Designing a minibinder against a Bacillota DNA methyltransferase

A loop phenylalanine offered a hydrophobic foothold at a site otherwise rich in arginines and polar groups. The target was an adenine-specific, site-specific DNA methyltransferase from Bacillota, possibly just one domain of it. All structures and binding effects here are model predictions, so experiments might disagree.

Target sequence: MEHIQLKPIIKWAGGKSRLINKFLPYFPAEFNNYHEPFLGSGAVFFSLFNEIASRKAKAYISDLNDELINLYEVVRDDVEGIIKVSKEHIYDRDYYYYIRSLDPDKLSRTKRASRMLYLNKTCFNGLWRVNSSGQFNVAFGNYTNPKIVDVPVLRSASSVFKQAKLYCGDFEEVVLENAKSGDFVYLDPPYVPLSSTANFTGYTPYSFAKDDHLRLKRVFTQLVKRGCFVALSNSNTEMAKELYEGYNIKTVSATRAINCNTQKRGAIQELLILSYPDELSRYNYRPLCSINFSTSHI

Starting 86-residue minibinder: MARLTLADIQNMDAEEYYDRLDETDEDLQLFAFYYFLYRAQRETDPERQQYWWRQFEIQGDNGDEHDPAEVERKGREVLRRLEARQ

Predicted starting complex, target first:
């Protein structure tokens, strides 16, 4: 296998690169197929890919964002084409705004994907945001020599996506159609709001509303009844804890410096909600022949 | 020409800001990013602090990390430009 680096090809809000090593110990030690219906950047999927492949398991990956899935499909099906088109882009402020101004609906699928890749690598903070008319509106990022076309990473992603079942669709439809007993389902939705009243100012960028979170809870429950291992990440809020009360809830922390003074550090705290007990997690999994607790009860 | 002001940015949450990006320019977007860091550093409620910290940390998984000291320095530079143009 010649995957130089299995990692996301784009920057994406809510990416889990910094938390993967904190989450992995809690993932199930054994599972059949893998499902990730809020794919985003794909960080978790890429981190699990070699294991999924070694088990000869299927991976069902999907997202509702059709621009994102179009990019992934083009990388899967025509990686050399998107590389060729993308190498023609230049890193320039006026050129950025020209590319941003193009109507993606009037571009070929490959040029549309190349535009998304370019904008993602050169825009401010790698944000992917559109206005109510669907127009991308993030400003130029003014990086020093950004890496726009990472050929080895794109080719590795192409090979990986060819081995997965990639869909554009709603999480409920995709996961309930495909998930079976013994499968592992990882759910990384847009997070529950910090306050039900503080965030309500009449705007619409929070596309995953309360009803969607309730629907996701019902899907979570259905997958558990079906015999799936389900792990769900969310913000550390009282609302999220109440919504999943009764399940195995973990708090995962990452400490970061938040100013130049090393005495002050911020901590990012996430919830990882598990449908299964710790004895089925990787960090606590042991073959029976290596555990000498056979006389234990409870 | 941006239609939002410094005061507007300081009085909105991140969701409203992102919905109204068309009304900003490059300097306002850089200021907003610095302002999210500023809010994260000063917020005392744990849930509110994590909210602002997450908004500051919206970069993708592709390895680019923001140095808070550089963000703060650039944010102060852009604030001076924005104040000068009223």
């Amino acid at each position: 296998m010649e995957h130089i680096q299995l990692k996301p090809i784009i920057k994406w809000a809510g990416g889990k690169s910094r938390l993967i090593n904190k989450f992995l110990p809690y993932f199930p030690a054994e599972f059949n197929n893998y499902h990730e219906p809020f794919l985003g950047s794909g960080a978790v999927f890429f981190s699990l890919f070699n294991e999924i492949a070694s088990r000869k398991a299927k991976a069902y990956i999907s997202d509702l964002n059709d621009e994102l899935i179009n990019l992934y499909e083009v990388v899967r099906d025509d990686v050399e084409g998107i590389i060729k088109v993308s190498k023609e882009h230049i890193y320039d402020r006026d050129y950025y705004y020209y590319i941003r101004s193009l109507d993606p609906d009037k571009l070929s699928r490959t040029k549309r994907a190349s535009r998304m890749l370019y904008l993602n690598k050169t825009c401010f903070n790698g944000l992917w945001r559109v206005n109510s008319s669907g127009q991308f509106n993030v400003a130029f990022g003014n990086y020093t020599n950004p890496k726009i076309v990472d050929v080895p990473v794109l080719r590795s992603a192409s090979s990986v996506f060819k081995q997965a079942k990639l869909y554009c669709g709603d999480f409920e439809e995709v996961v309930l159609e495909n998930a079976k007993s013994g499968d592992f389902v990882y759910l990384d939705p847009p997070y529950v709001p910090l306050s039900s009243t503080a965030n309500f100012t009449g705007y619409t960028p929070y596309s995953f509303a309360k009803d969607d979170h309730l629907r996701l809870k019902r899907v979570f429950t259905q997958l558990v009844k079906r015999g799936c291992f389900v792990a769900l990440s969310n913000s550390n809020t009282e609302m999220a804890k109440e919504l999943y009360e009764g399940y195995n809830i973990k708090t995962v922390s990452a400490t970061r410096a938040i100013n130049c003074n090393t005495q002050k550090r911020g901590a990012i705290q996430e919830l990882l909600i598990l449908s299964y007990p710790d004895e089925l997690s990787r960090y606590n999994y042991r073959p029976l022949c290596s555990i000498n607790f056979s006389t234990s009860h409870i | 020409m941006a239609r939002l002001t410094l005061a507007d940015i300081q009085n909105m949450d991140a969701e409203e800001y992102y919905d109204r990006l068309d009304e900003t320019d490059e300097d306002l977007q850089l200021f907003a990013f610095y302002y999210f860091l500023y809010r994260a550093q000063r917020e005392t409620d744990p849930e509110r602090q994590q909210y602002w910290w997450r908004q500051f940390e919206i970069q993708g998984d592709n390895g680019d990390e923001h140095d808070p000291a550089e963000v703060e320095r650039k944010g102060r530079e852009v604030l001076r430009r924005l104040e000068a143009r009223q």

Initially, binder L30 and F33 in helix 3 rested on that phenylalanine, target F124. Each round altered the incumbent, meaning the best design so far.

Round 1 tried Q59F in helix 4, where the glutamine grazed target N125. Compared with the start, it produced tighter predicted binding and became the incumbent. The ring only brushed target L127 and R129, but the pose shifted, adding hydrogen bonds from binder Y18 and Q29 to target R129 and N137, respectively. The benefit may have been indirect.

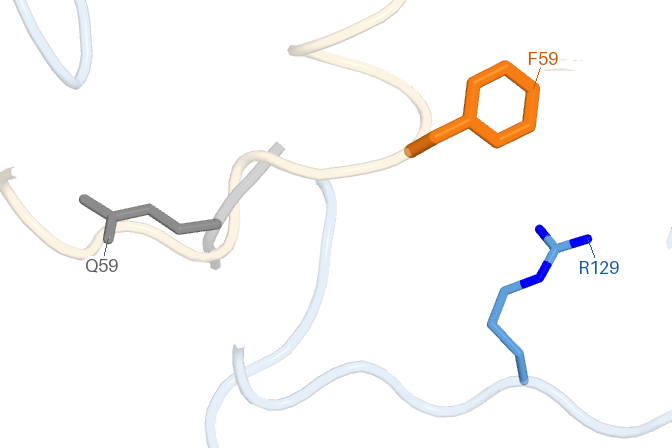
Q59F near target R129, with the old binder laid onto the new pose, the old side chain gray, the new one orange and the target blue. Dashes in these pictures mark polar contacts in a single prediction; the text counts only contacts that most of the models share.

Round 2 tried E15Q in helix 2, at a glutamate that skimmed target A198. This binder was expected to bind about as avidly as the incumbent and was not kept. The glutamine merely grazed target P193, so the charge apparently mattered little in this pose.

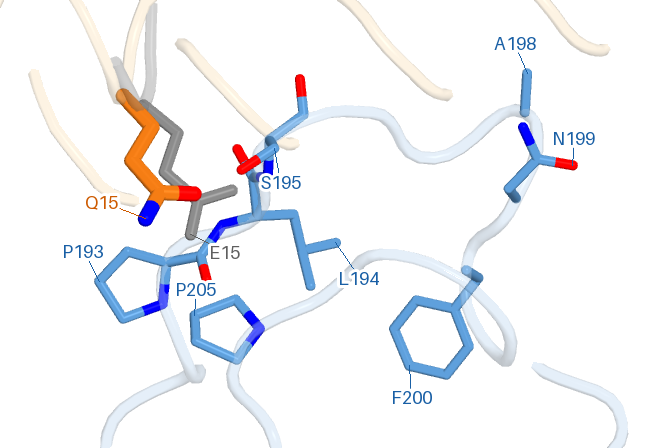
E15Q near target P193, A198 and F200.

Round 3 tested H66E, at a loop histidine that lay against target A257 and I258 and shared a backbone hydrogen bond with A257. Predicted binding worsened, and the incumbent stayed. The glutamate found no lasting contact and the pose moved, suggesting that a carboxylate was a poor substitute for a ring on this nonpolar patch.

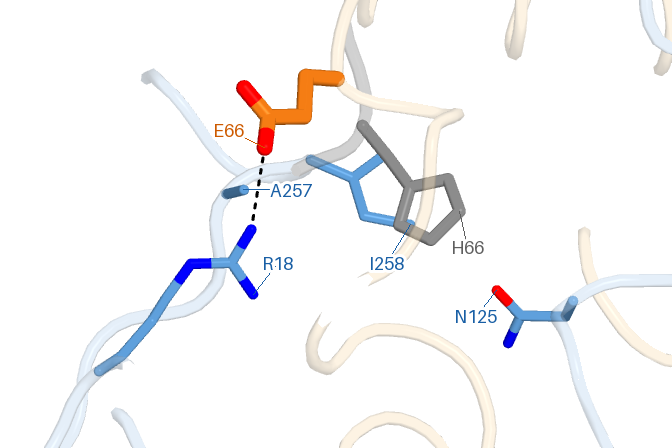
H66E near target A257 and I258.

Round 4 tried Q50L in helix 4, where the glutamine by then only brushed target N236. The computed consequence was weaker binding, so it was dropped. Leucine skimmed target S235 and I268, while a shifted pose cost binder Y18 and L21 contacts with target R129. Those distant losses may explain the decline.

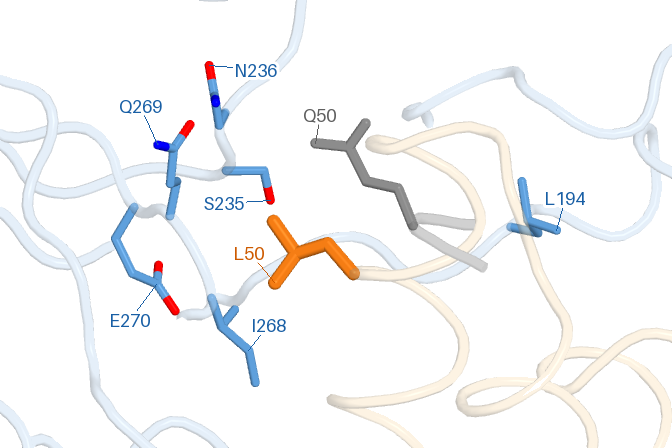
Q50L near target S235, N236 and I268.

Round 5 combined Y18L in helix 2 with Q29H in helix 3. The tyrosine had leaned on target L127 and bonded through its backbone to R129; the glutamine had touched target V138 and A139 and hydrogen-bonded to the backbone of N137 and A139. When the pair was modeled, the complex was stabilized, and both were carried forward. Binder L18 now lay against target R129, H29 met target F124, and binder E15 gained a salt bridge to R129. Better packing plausibly outweighed the lost hydrogen bonds, though neither replacement was tested alone.

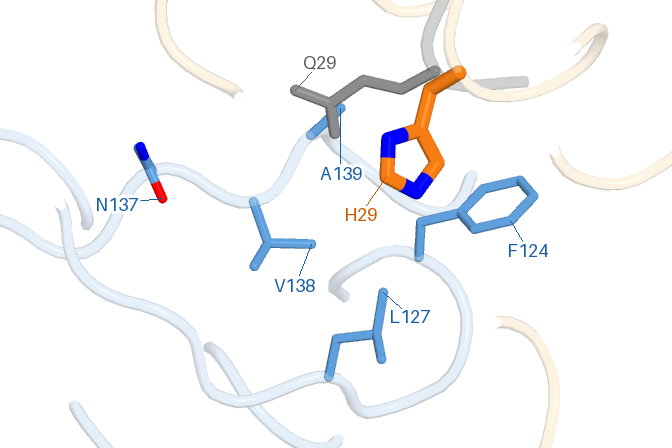
Q29H near target F124, N137, V138 and A139.

Round 6 tried H66W, at the histidine still resting on target A257 and I258. The model expected binding to hold, and histidine stayed. Tryptophan preserved those contacts, reached target N125 and added a backbone hydrogen bond with N259. Either ring apparently served, with no evident reward for extra bulk.

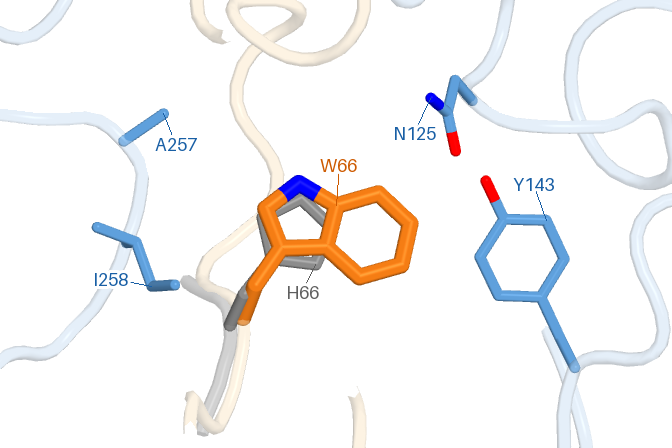
H66W near target N125, A257 and I258.

Round 7 tested N62L, at a loop asparagine nestled against target N125. Relative to the incumbent, it produced looser predicted binding and was discarded. Leucine hardly reached target R256, binder D64 lost its salt bridge to target K11, and binder H66 lost its backbone bond to target A257. The small polar residue probably helped position this loop.

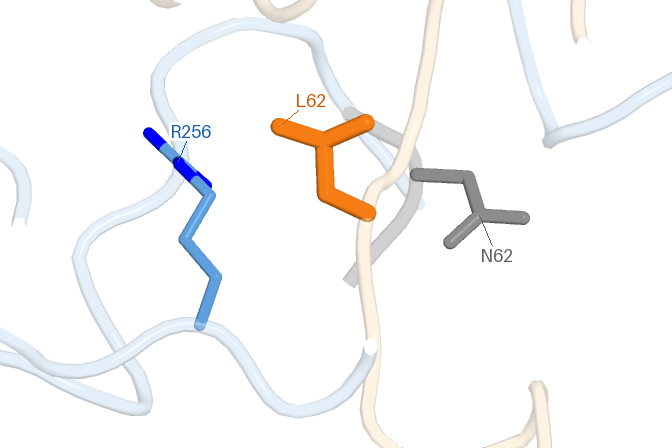
N62L near target R256, with the old binder laid onto the new pose.

Round 8 paired two loop replacements, D22S and T44Q. The aspartate had hydrogen-bonded to target N131 and N137, and the threonine's backbone to target R265. This binder was expected to bind far less avidly than the incumbent and was set aside. Neither new residue held a steady contact. Serine may have been too short to bridge the asparagines, but T44Q could share the blame.

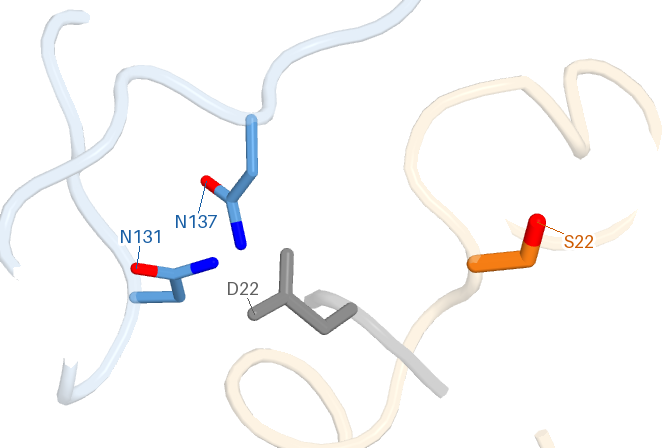
D22S near target N131 and N137.

Round 9 combined E26Q in helix 3 with Q49I in helix 4. The glutamate had formed a salt bridge with target R93 and a hydrogen bond with Y97, while binder Q49 bonded to target R265. Predicted binding worsened sharply, and neither was kept. Binder Q26 hydrogen-bonded to target R93 and the F140 backbone, and the isoleucine found no partner. Losing the charge pair, the R265 bond or both probably did the damage.

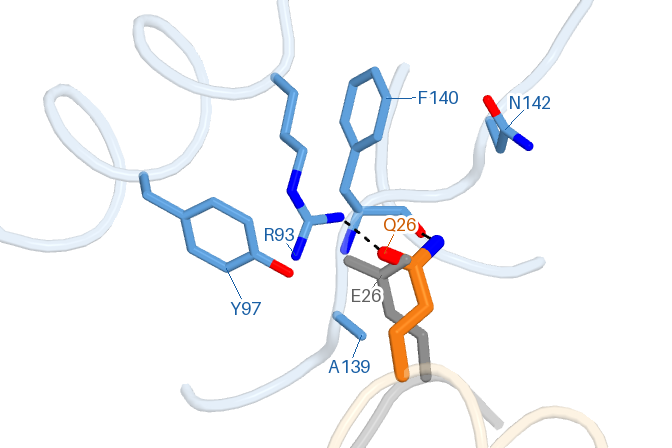
E26Q near target R93, Y97 and F140.

Round 10 tried the loop replacements D61Y and H66L. The aspartate had a salt bridge to target R18, and the histidine still sat on target A257 and I258. The modeled consequence was poorer binding, leaving the incumbent in place. Tyrosine settled against A257, while leucine retained only the backbone bond. Giving up a charge pair and the ring's packing may both have hurt.

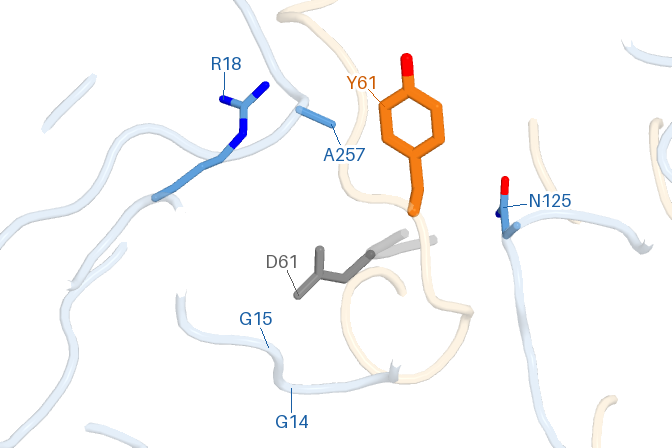
D61Y near target R18 and A257.

Round 11 tested W53Q in helix 4, where the indole lay across target R256 and I258. In the model, the complex was destabilized, so tryptophan stayed. Glutamine touched target I258 and I268 and hydrogen-bonded to N259, but the pose shifted and the salt bridge from binder D64 to target K11 broke. A new hydrogen bond seemingly could not replace a broad aromatic surface.

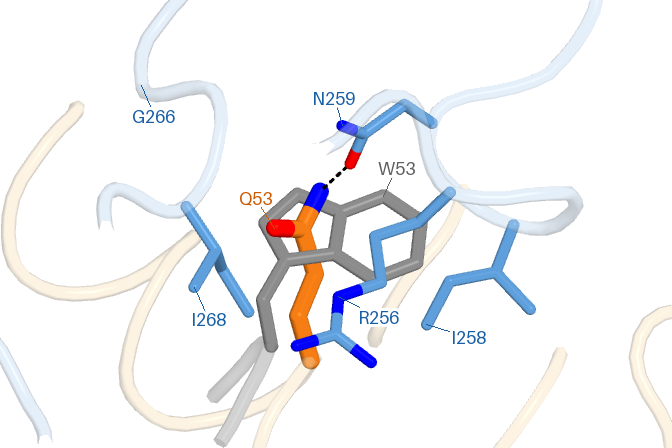
W53Q near target R256, I258, N259 and I268.

Round 12 tried F33W in helix 3, at a ring resting on target F124. The model expected binding to rise, and this became the incumbent. Tryptophan covered both target F124 and N125, and in the shifted pose binder E57 regained a salt bridge to target R18. These gains likely outweighed contacts lost at target A257 and I258.

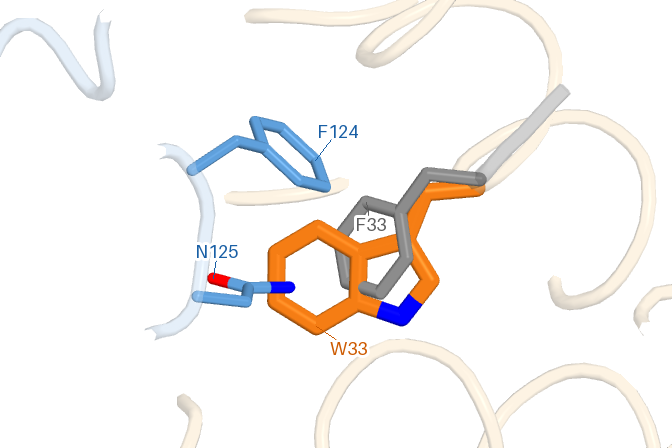
F33W near target F124 and N125.

Round 13 paired E15D in helix 2 with E57Q in helix 4, at glutamates salt-bridged to target R129 and R18, respectively. Against the incumbent, the pair produced looser predicted binding and was dropped. Both bridges vanished: aspartate only grazed target R129 and P193, and glutamine kept just its packing on target I268. Lost reach and lost charge were plausible causes, but could not be separated.

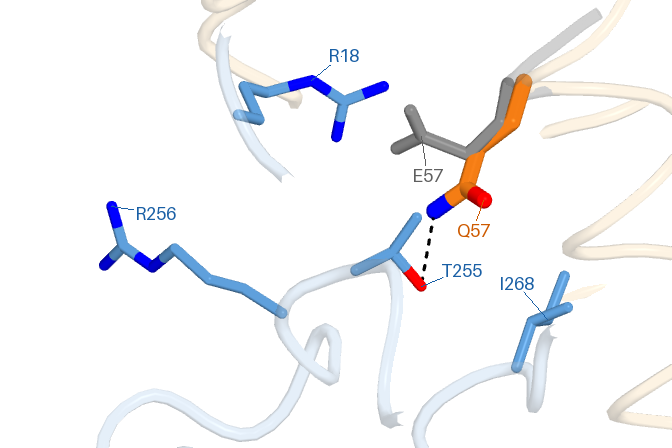
E57Q near target R18 and I268.

Round 14 tested P68W in helix 5, where proline lightly touched target A257. This binder was expected to bind far less avidly than the incumbent and was rejected. Tryptophan lodged against target I258, but the pose moved, breaking the bonds from binder E57 to target R18 and from binder D61 to the target G14 backbone. Added bulk or the loss of proline's rigidity may have displaced the neighboring segment.

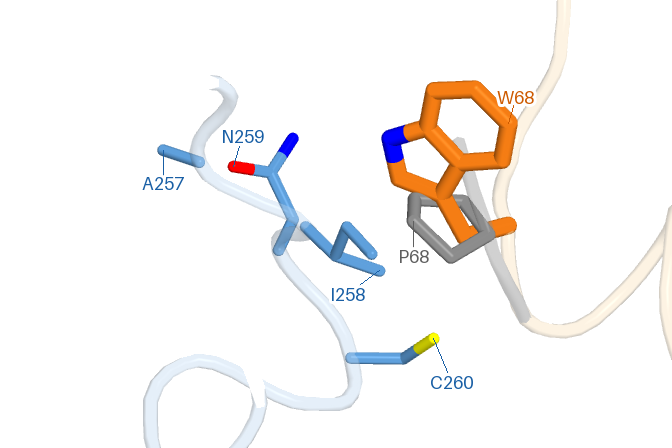
P68W near target A257 and I258.

The best design carried Y18L, Q29H, F33W and Q59F. It had a confidently modeled interface and was predicted to bind far better than the start.

Final sequence: MARLTLADIQNMDAEEYLDRLDETDEDLHLFAWYYFLYRAQRETDPERQQYWWRQFEIFGDNGDEHDPAEVERKGREVLRRLEARQ

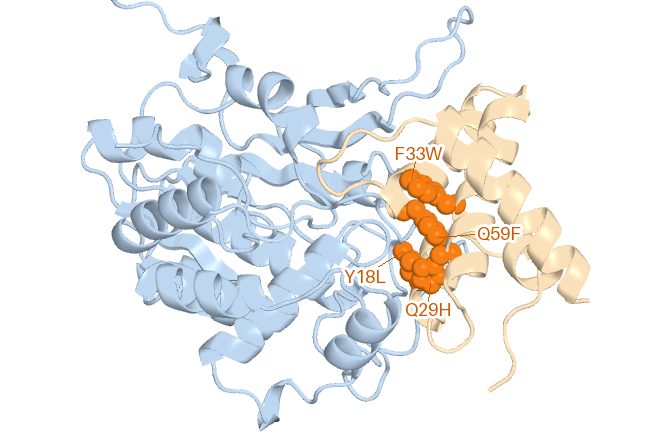
The whole final complex, with the target pale blue, the binder pale orange and side chains that differ from the start as orange spheres.

Overall, the predictions favored rings and hydrophobic side chains around target F124, supplied by binder H29, L30, W33 and F59. They also favored a broad aromatic at binder position 53 against target R256, and a small polar residue at binder position 62 beside target N125. Binder L18 and L21 added packing on target R129.

Around that core, the preferred design matched acids to the target's basic and amide groups: binder E15 and D19 to target R129, D22 to target N131 and N137, E26 to target R93 and Y97, E57 to target R18, and D64 to target K11. The predictions argued against shortening or neutralizing such acids, though that evidence came from paired replacements. They also disfavored leucine at binder positions 50 and 62, glutamate at 66 and tryptophan at 68, each of which cost contacts elsewhere in the interface.